# Antibody substitutions against an EthD domain-containing protein

The surface this antibody covers on its target, an EthD domain-containing protein from Sphingomonadaceae, runs from a helix through a long loop and onto a strand. It mixes aromatic and aliphatic side chains with charged residues and exposed backbone.

Target sequence: MARYKLVAFSNAAEGRDDDFNTWYDQQHLPDVCAIPGFISAERFVCAGEGPHKYMAIYEIETDDFEGMLAEFAKRPGTDLMPISDALDFTTAQVGFWQPAKK

Starting antibody Fv: VH: QITLKESGPTLVKPTQTLTLTCTFSGFSFSELFVRLSWIRQPPGKALEWLASISYFDVKYNNPSLKSRLTVTKDTSKNQVVLTMTNMDPVDTATYYCARDEGLFVMSFIFEVWGQGTLVTVSS VL: DIQMTQSPSSLSTSVGDRVTITCRASQGVNNFFAWYQQKPGKAPKLLIYAASSLQSGVASRFSGSGSGTDFTFTISSLQPEDVATYFCQQFYNNTVTFGQGTKLEIK

Computed backbone of the complex, before any changes:
Amino acid sequence: MARYKLVAFSNAAEGRDDDFNTWYDQQHLPDVCAIPGFISAERFVCAGEGPHKYMAIYEIETDDFEGMLAEFAKRPGTDLMPISDALDFTTAQVGFWQPAKK
Amino acid sequence: QITLKESGPTLVKPTQTLTLTCTFSGFSFSELFVRLSWIRQPPGKALEWLASISYFDVKYNNPSLKSRLTVTKDTSKNQVVLTMTNMDPVDTATYYCARDEGLFVMSFIFEVWGQGTLVTVSS
Amino acid sequence: DIQMTQSPSSLSTSVGDRVTITCRASQGVNNFFAWYQQKPGKAPKLLIYAASSLQSGVASRFSGSGSGTDFTFTISSLQPEDVATYFCQQFYNNTVTFGQGTKLEIK
Repeated sequence: MARYKLVAFSNAAEGRDDDFNTWYDQQHLPDVCAIPGFISAERFVCAGEGPHKYMAIYEIETDDFEGMLAEFAKRPGTDLMPISDALDFTTAQVGFWQPAKK
Repeated sequence: QITLKESGPTLVKPTQTLTLTCTFSGFSFSELFVRLSWIRQPPGKALEWLASISYFDVKYNNPSLKSRLTVTKDTSKNQVVLTMTNMDPVDTATYYCARDEGLFVMSFIFEVWGQGTLVTVSS
Repeated sequence: DIQMTQSPSSLSTSVGDRVTITCRASQGVNNFFAWYQQKPGKAPKLLIYAASSLQSGVASRFSGSGSGTDFTFTISSLQPEDVATYFCQQFYNNTVTFGQGTKLEIK
């Protein structure tokens, strides 16, 4: 199986950090990790300066990357993956990464 | 620049099948999270979403019209095609193609629209 | 199926007035909600997304608020170029529903 990472950068809506973190830890991480191919996740808070306060890294192992992307694309905002209004949609960024080896 | 253009018949008889083509330029349909949608508007009435298709060939349909709709894509021609069966005079509307280009969590926010094409269903 | 009930259906008011349009969803849609402007013979133009975020290039007199089922769109000071029909939209659960529209005119 091939290895990937999903890196998700985000901010909470103004004044909503407690709600954001509660939703992220209790609902969102489990929902994302329920996508076939997702193994584990870890969350981080910005230790310095930058445009995002929060970051999550997900470990992925799959031999069907396009199928996994299709699931990742269709679940947010559904009952399978509710999205909190404490998330600032306008600054959220996500990206998929693979090993840089030759 | 991103452009979308609807093409197809402007007059259809009741019970016939409508086929509309959206031809796009200024982006690749291989971009992640790109989605093209069909939305119609009867004269003087509300917009009605019909169907959408993503790069991943994930298809979305208005539940009330699902049995009448087929959406497909041809990435080699930069086209998305809508087929709608059993047309009726109440289906007379301007049919729009639209693109959502937001981040993954911004799905179904239609920032780019075609000019639309009026389809009249009349006996 | 999520129904959007928009109020009022039409509105006639004066330049400089505050305009308020409301939209109610038949079930909760969080902030998966947008507002559009449409002028006669033109495609809709996105104004507000995520219930309250202003689209790039849209005048600051436009604003949106609300979450869940009740949403409000406001023009703080009506301008002549704001004559149009305004639509709300929800996009929760991979479905899209638009409100029936509010036709805004100047007296």

The structures and outcomes described here are all computed, and none comes from a binding experiment. Numbering is sequential along each chain and follows no antibody scheme. Each round makes one substitution in the incumbent, the best design so far, and is judged against it.

## Round 1: heavy-chain Phe33→Pro

Q: What happens when proline replaces heavy-chain Phe33 in CDR-H1?

A: The variant ranks worse, and the starting design remains the incumbent. The phenylalanine rests against Phe72 and Ala73 on the target's helix. With proline, the complex cannot be placed reliably, so its contacts are unknown. Proline restricts the backbone as well as removing the aromatic ring, which may distort the loop.

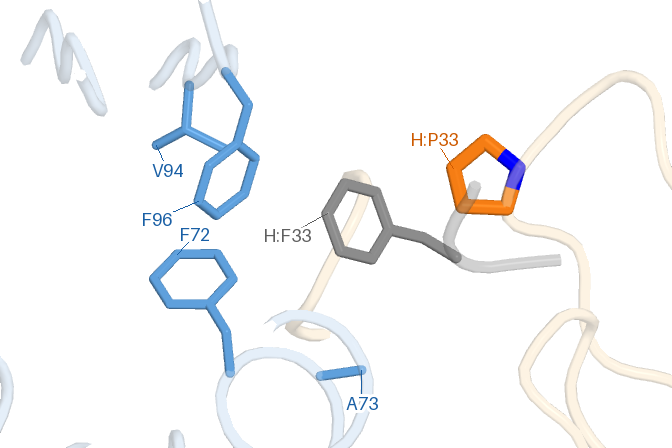
Heavy-chain Phe33→Pro, with the old side chain in gray, the new one in orange, and target Phe72, Ala73, Val94 and Phe96 in blue. The close-ups each come from a single predicted structure, whose polar contacts are dashed; the description keeps to bonds found in a majority of the models.

## Round 2: light-chain Ser53→Lys

Q: How does a long, positively charged lysine compare with light-chain Ser53 in CDR-L2?

A: It is predicted to bind more tightly, and this variant becomes the incumbent. Serine only grazes target Thr90, whereas lysine lies against it. Greater reach probably helps, and the charge may suit this acidic target loop.

Elsewhere, heavy-chain Tyr60 gains a hydrogen bond to the backbone of target Ala73, and light-chain Phe91 meets target Phe89 as heavy-chain Met106 leaves it. Light-chain Phe32 and Tyr92 lose touch with target Gly77.

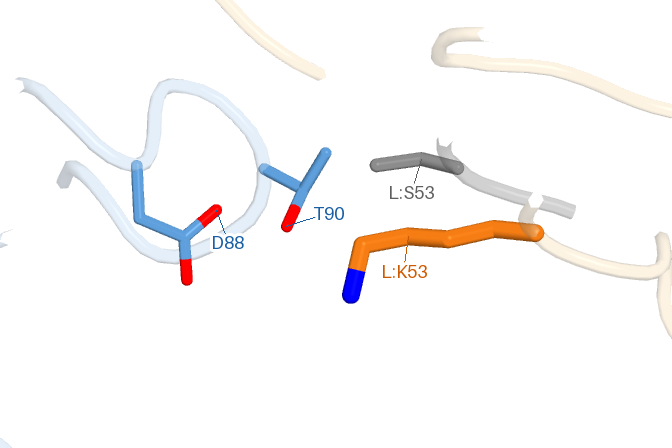
Light-chain Ser53→Lys beside target Asp88 and Thr90.

## Round 3: heavy-chain Leu32→Tyr

Q: Suppose heavy-chain Leu32 in CDR-H1 becomes tyrosine. What follows?

A: The ranking hardly moves, so leucine stays. Leucine sits against target Phe96, while tyrosine merely brushes target Leu69. Light-chain Asn93 also gains a backbone-to-backbone hydrogen bond with target Gly77. Either these changes offset each other or the leucine contact contributes little.

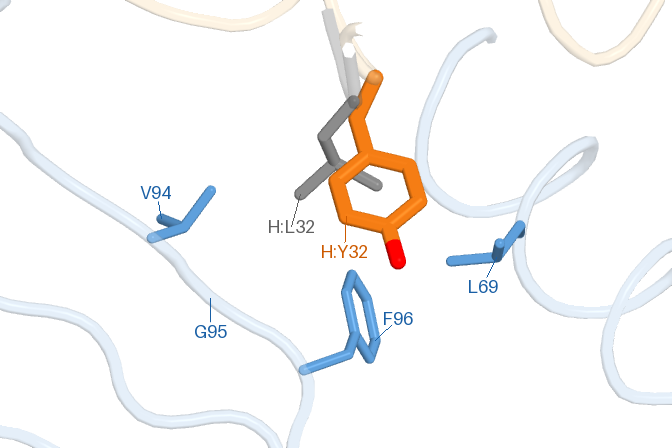
Heavy-chain Leu32→Tyr with target Leu69, Val94, Gly95 and Phe96.

## Round 4: heavy-chain Tyr60→Met

Q: What does methionine do in place of heavy-chain Tyr60 in CDR-H2?

A: It gives a poorer predicted binder and is set aside. Tyrosine hydrogen-bonds to the backbone of target Ala73. Methionine leans on target Lys74 but has no hydroxyl to donate that bond. The nonpolar contact seems an inadequate replacement, even though light-chain Asn93 again gains its bond to target Gly77.

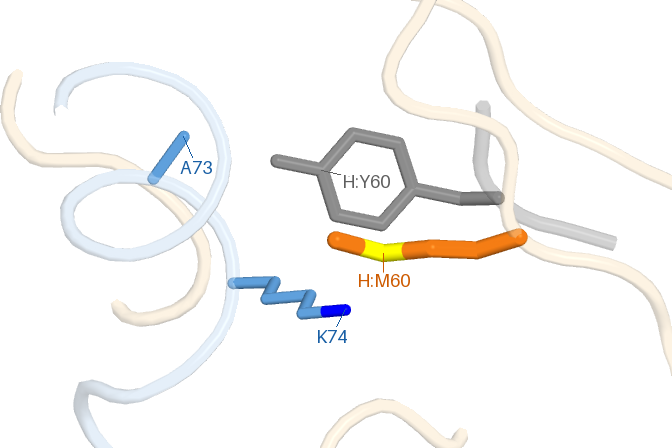
Heavy-chain Tyr60→Met near target Ala73 and Lys74.

## Round 5: heavy-chain Phe33→Ser

Q: How does the design respond when heavy-chain Phe33 becomes a small, polar serine?

A: The calculation disfavors it, and phenylalanine is retained. In the incumbent, the ring lies against target Phe72 and Val94, whereas serine makes no lasting contact with the target. A polar group may be poorly suited to these hydrophobic surroundings. The bond between light-chain Asn93 and target Gly77 appears here too, without rescuing the variant.

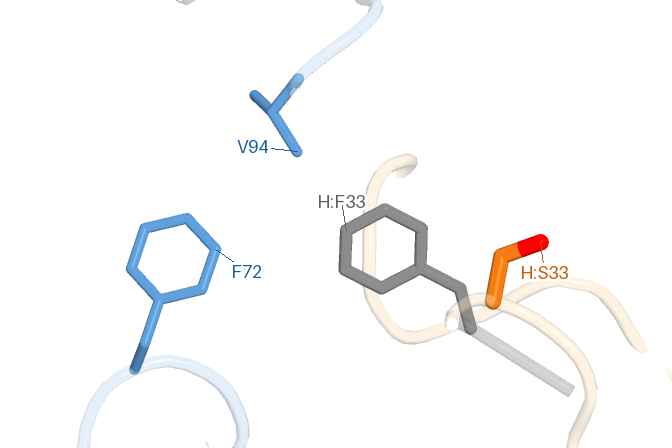
Heavy-chain Phe33→Ser with target Phe72 and Val94.

## Round 6: heavy-chain Tyr60→Ala

Q: Where does alanine in place of heavy-chain Tyr60 leave the design?

A: It is predicted to bind more weakly, so tyrosine stays. The bond to target Ala73 disappears, and alanine finds no consistent partner. Heavy-chain Phe56 gains contact with target Ala70 and Ala73, and heavy-chain Met106 with target Phe89, but these do not make up the difference. Methionine and alanine both forfeit the same hydrogen bond, which suggests that it matters, although the ring itself may also contribute.

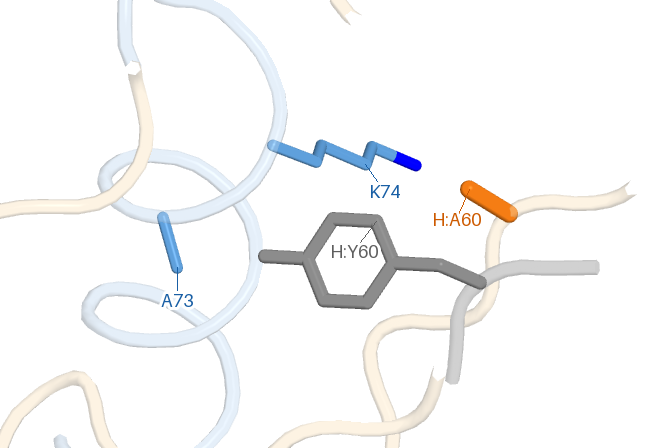
Heavy-chain Tyr60→Ala near target Ala73 and Lys74.

## Round 7: heavy-chain Phe33→Val

Q: What about exchanging heavy-chain Phe33 for a compact, branched valine?

A: Predicted binding is about the same, and the incumbent stands. Valine gives up the contacts with target Phe72 and Val94, while heavy-chain Leu32 meets target Leu69 and heavy-chain Phe56 meets target Glu66. Serine loses the same contacts and ranks worse, so their loss alone cannot explain both results.

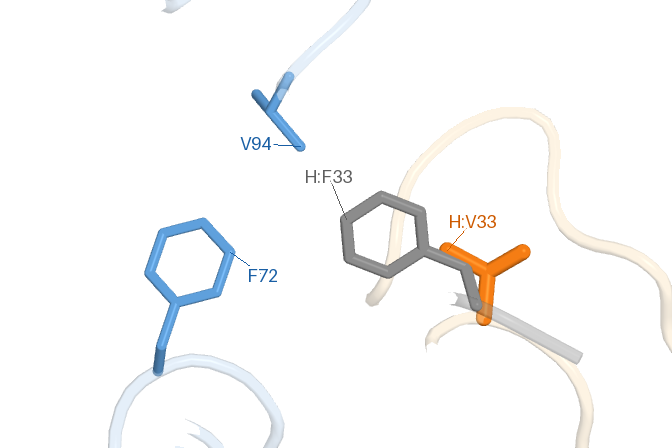
Heavy-chain Phe33→Val alongside target Phe72 and Val94.

## Round 8: heavy-chain Phe33→Ile

Q: And if heavy-chain Phe33 becomes isoleucine, one carbon larger than valine?

A: The two designs rank about level, and phenylalanine is kept. Isoleucine has no stable hold on target Phe72 or Val94, and nothing is gained elsewhere. Taken together, the variants suggest that this position needs a hydrophobic side chain without proline's backbone constraint, perhaps to support the antibody's own loops.

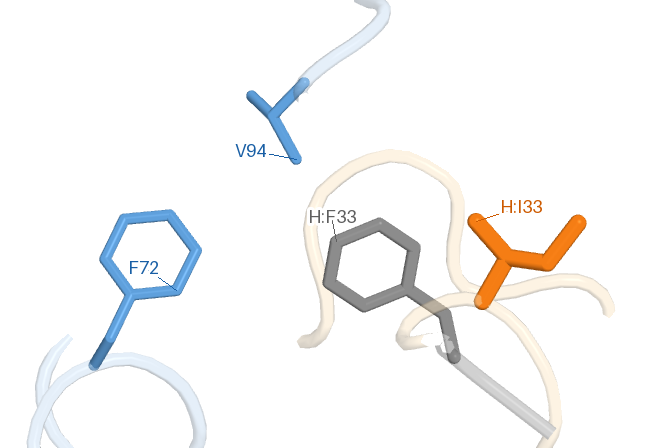
Heavy-chain Phe33→Ile with target Phe72 and Val94.

## Round 9: light-chain Tyr49→Leu

Q: Light-chain Tyr49 belongs to the framework. What comes of making it leucine?

A: The result is a better predicted binder, and the new incumbent carries light-chain Leu49 along with Lys53. Both tyrosine and leucine touch target Thr90, so the local contact does not explain the gain. The smaller side chain may let the interface settle differently: heavy-chain Met106 regains target Phe89, and light-chain Asn93 bonds to the backbone of target Gly77.

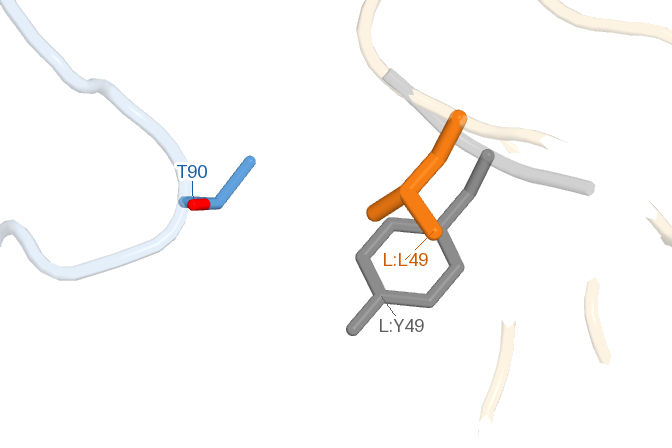
Light-chain Tyr49→Leu beside target Thr90.

## Round 10: light-chain Asn94→Gln

Q: Glutamine adds one methylene to light-chain Asn94 in CDR-L3. What effect does that have?

A: The calculation favors it, and the substitution is carried forward. Asparagine hydrogen-bonds to the backbone of target Lys74. Glutamine instead bonds to the backbone of target Ala73 and Pro76 while resting against target Lys74 and Thr78. The extra length appears to position the amide well where the helix gives way to the loop.

Heavy-chain Val58 also gains target Ala73 and heavy-chain Phe104 gains target His28, while heavy-chain Leu32 leaves target Phe96.

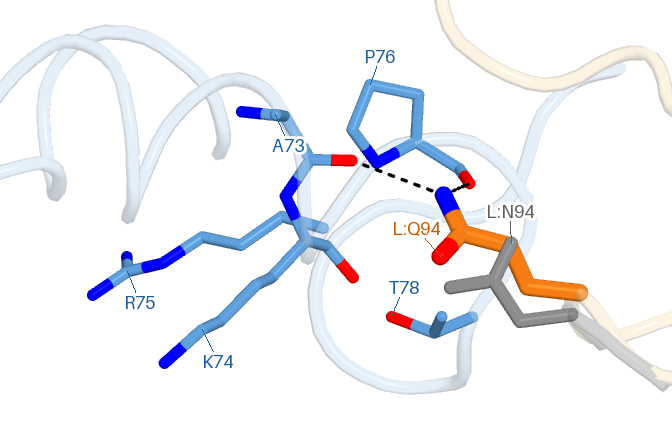
Light-chain Asn94→Gln with target Ala73, Lys74, Arg75, Pro76 and Thr78.

## Round 11: heavy-chain Phe56→Arg

Q: How does arginine fare in place of heavy-chain Phe56 in CDR-H2?

A: It ranks worse and is dropped. Both side chains lie against target Glu66 and Leu69, and arginine adds a salt bridge to that glutamate. Meanwhile, heavy-chain Phe104 loses target His28. The salt bridge may not repay the cost of stripping water from a flexible, charged side chain beside a leucine.

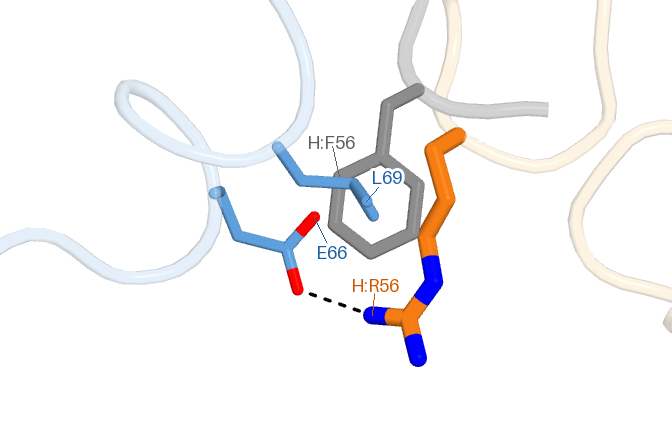
Heavy-chain Phe56→Arg near target Glu66 and Leu69.

## Round 12: heavy-chain Ser107→Trp

Q: What should we expect when heavy-chain Ser107 in CDR-H3 becomes tryptophan?

A: This variant is predicted to bind far more weakly, so serine remains. Serine touches target Phe89, and tryptophan extends that contact to target Thr90. Its neighbors rearrange, however: heavy-chain Phe104 trades target His28 and Ile83 for Pro76, and heavy-chain Val58 loses target Ala73. Despite some new contacts, the bulky ring probably pushes the loop out of its fit.

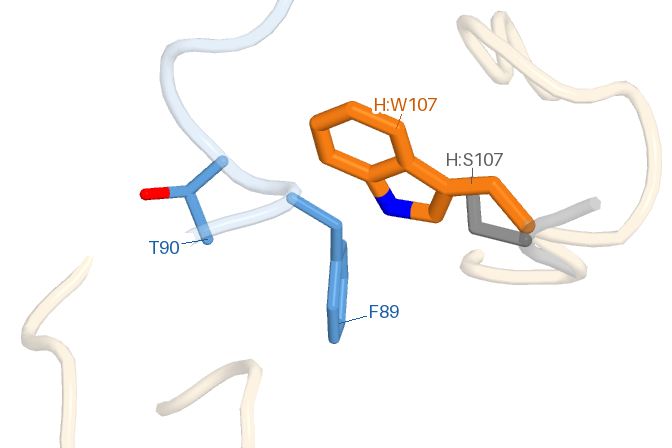
Heavy-chain Ser107→Trp beside target Phe89 and Thr90.

## Round 13: heavy-chain Val105→Gly

Q: In the same loop, what does glycine do in place of heavy-chain Val105?

A: It makes a poorer predicted binder, and valine is kept. Valine nestles against target Phe72, Ala73 and Pro76, whereas glycine only skims the latter two. Heavy-chain Phe104 picks up target Phe72 and Pro76 but loses target His28 and Phe89, as though filling the vacancy at the expense of its own site.

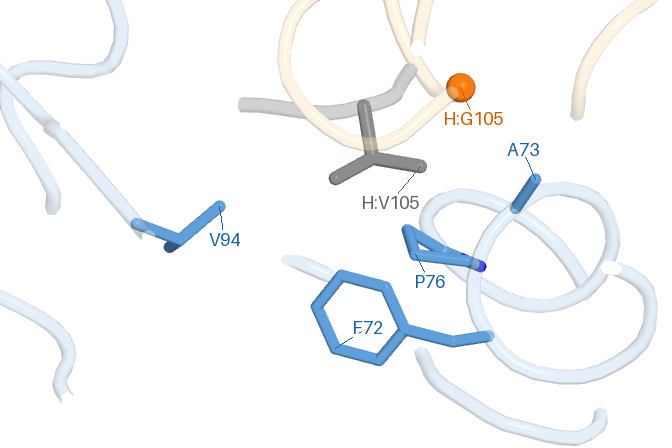
Heavy-chain Val105→Gly with target Phe72, Ala73, Pro76 and Val94.

## Round 14: heavy-chain Ile109→Gly

Q: Farther along CDR-H3, how does glycine compare with heavy-chain Ile109?

A: It is strongly disfavored by the calculation, and the incumbent holds. Isoleucine presses on target Phe89, while glycine has no persistent contact. Light-chain Leu49 now reaches that ring, but heavy-chain Phe104 loses target His28 and heavy-chain Val105 loses target Phe72. A cavity combined with a floppier loop could explain so large a penalty.

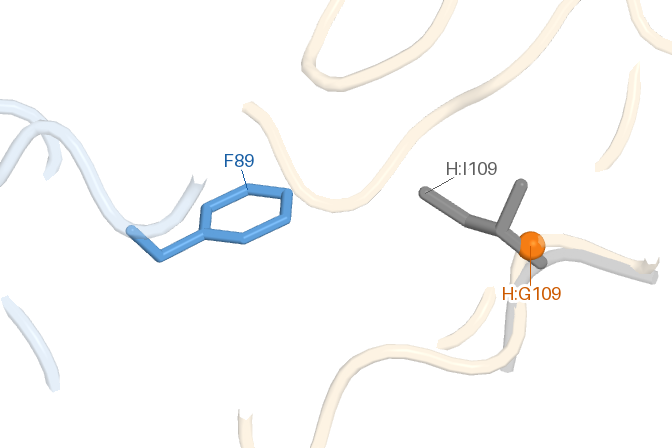
Heavy-chain Ile109→Gly near target Phe89.

## Round 15: light-chain Phe91→Trp

Q: What happens when light-chain Phe91 in CDR-L3 becomes another aromatic, tryptophan?

A: Predicted binding weakens, so phenylalanine stays. Either ring meets target Phe89, and light-chain Gln94 gains a bond to the backbone of target Lys74. The contacts do not account for the decline, although the larger ring may be harder to accommodate.

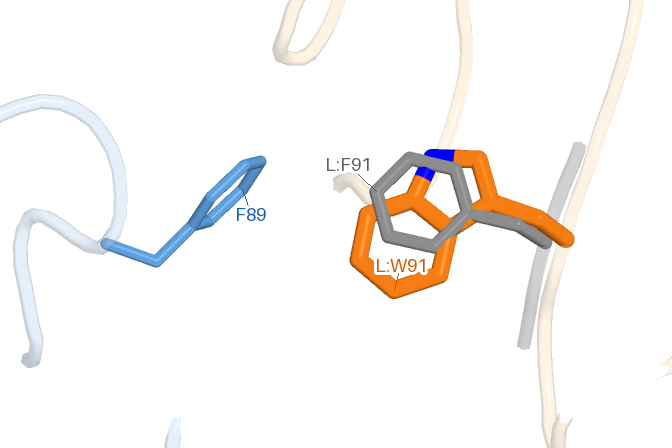
Light-chain Phe91→Trp beside target Phe89.

## Round 16: light-chain Asn31→Tyr

Q: How does the design rank with tyrosine replacing light-chain Asn31 in CDR-L1?

A: It ranks far worse, and asparagine is retained. Asparagine makes only glancing contact with target Asp85 and Phe89. Tyrosine lies against both and hydrogen-bonds to the backbone of target Leu87. Yet heavy-chain Phe104 loses target Phe89, and heavy-chain Val58 loses target Ala73. The added bulk may improve the local contact while unseating the heavy chain.

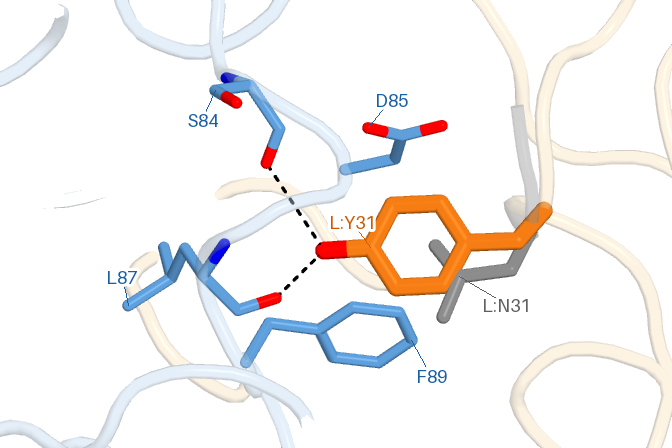
Light-chain Asn31→Tyr with target Ser84, Asp85, Leu87 and Phe89.

## Light-chain Ser53→Lys + Tyr49→Leu + Asn94→Gln

The best design in the series carries these three substitutions. It ranks far better than the start, and its interface is predicted with confidence.

Final sequence: VH: QITLKESGPTLVKPTQTLTLTCTFSGFSFSELFVRLSWIRQPPGKALEWLASISYFDVKYNNPSLKSRLTVTKDTSKNQVVLTMTNMDPVDTATYYCARDEGLFVMSFIFEVWGQGTLVTVSS VL: DIQMTQSPSSLSTSVGDRVTITCRASQGVNNFFAWYQQKPGKAPKLLILAASKLQSGVASRFSGSGSGTDFTFTISSLQPEDVATYFCQQFYNQTVTFGQGTKLEIK

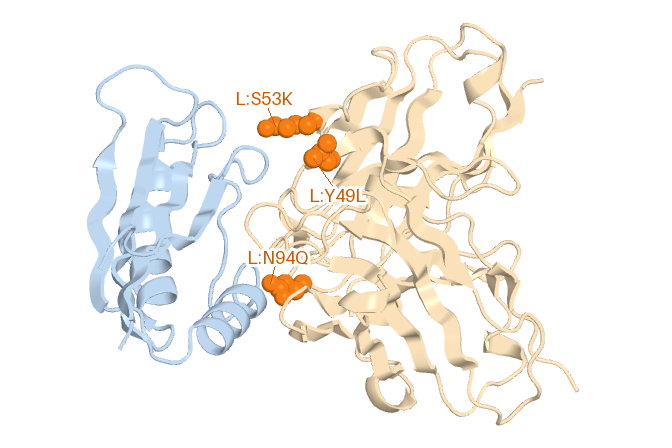
The whole final complex, with the target in pale blue, the antibody in pale orange, and side chains that differ from the start as orange spheres.

## What this target wants from a binder

The predictions favor a snug, largely hydrophobic enclosure around target Phe89. Heavy-chain Leu103, Phe104, Met106, Ser107 and Ile109 form it together with light-chain Phe32, Ala50 and Phe91. Near the target's helix, they favor valine at heavy-chain 105, phenylalanine at heavy-chain 56, and phenylalanine, valine or isoleucine at heavy-chain 33.

They also favor polar side chains with enough reach. Heavy-chain Tyr60 and light-chain Gln94 bond to the target's backbone at the end of the helix. In the final model, light-chain Lys53 forms a salt bridge with target Asp88 and a hydrogen bond with target Thr90. Nearby, leucine is preferred to tyrosine at light-chain 49.

The predictions argue against glycine at heavy-chain 105 or 109, proline or serine at heavy-chain 33, methionine or alanine at heavy-chain 60, and arginine at heavy-chain 56. They also disfavor bulkier aromatics at heavy-chain 107 and light-chain 31 and 91, where the space around target Phe89 appears to be well filled already.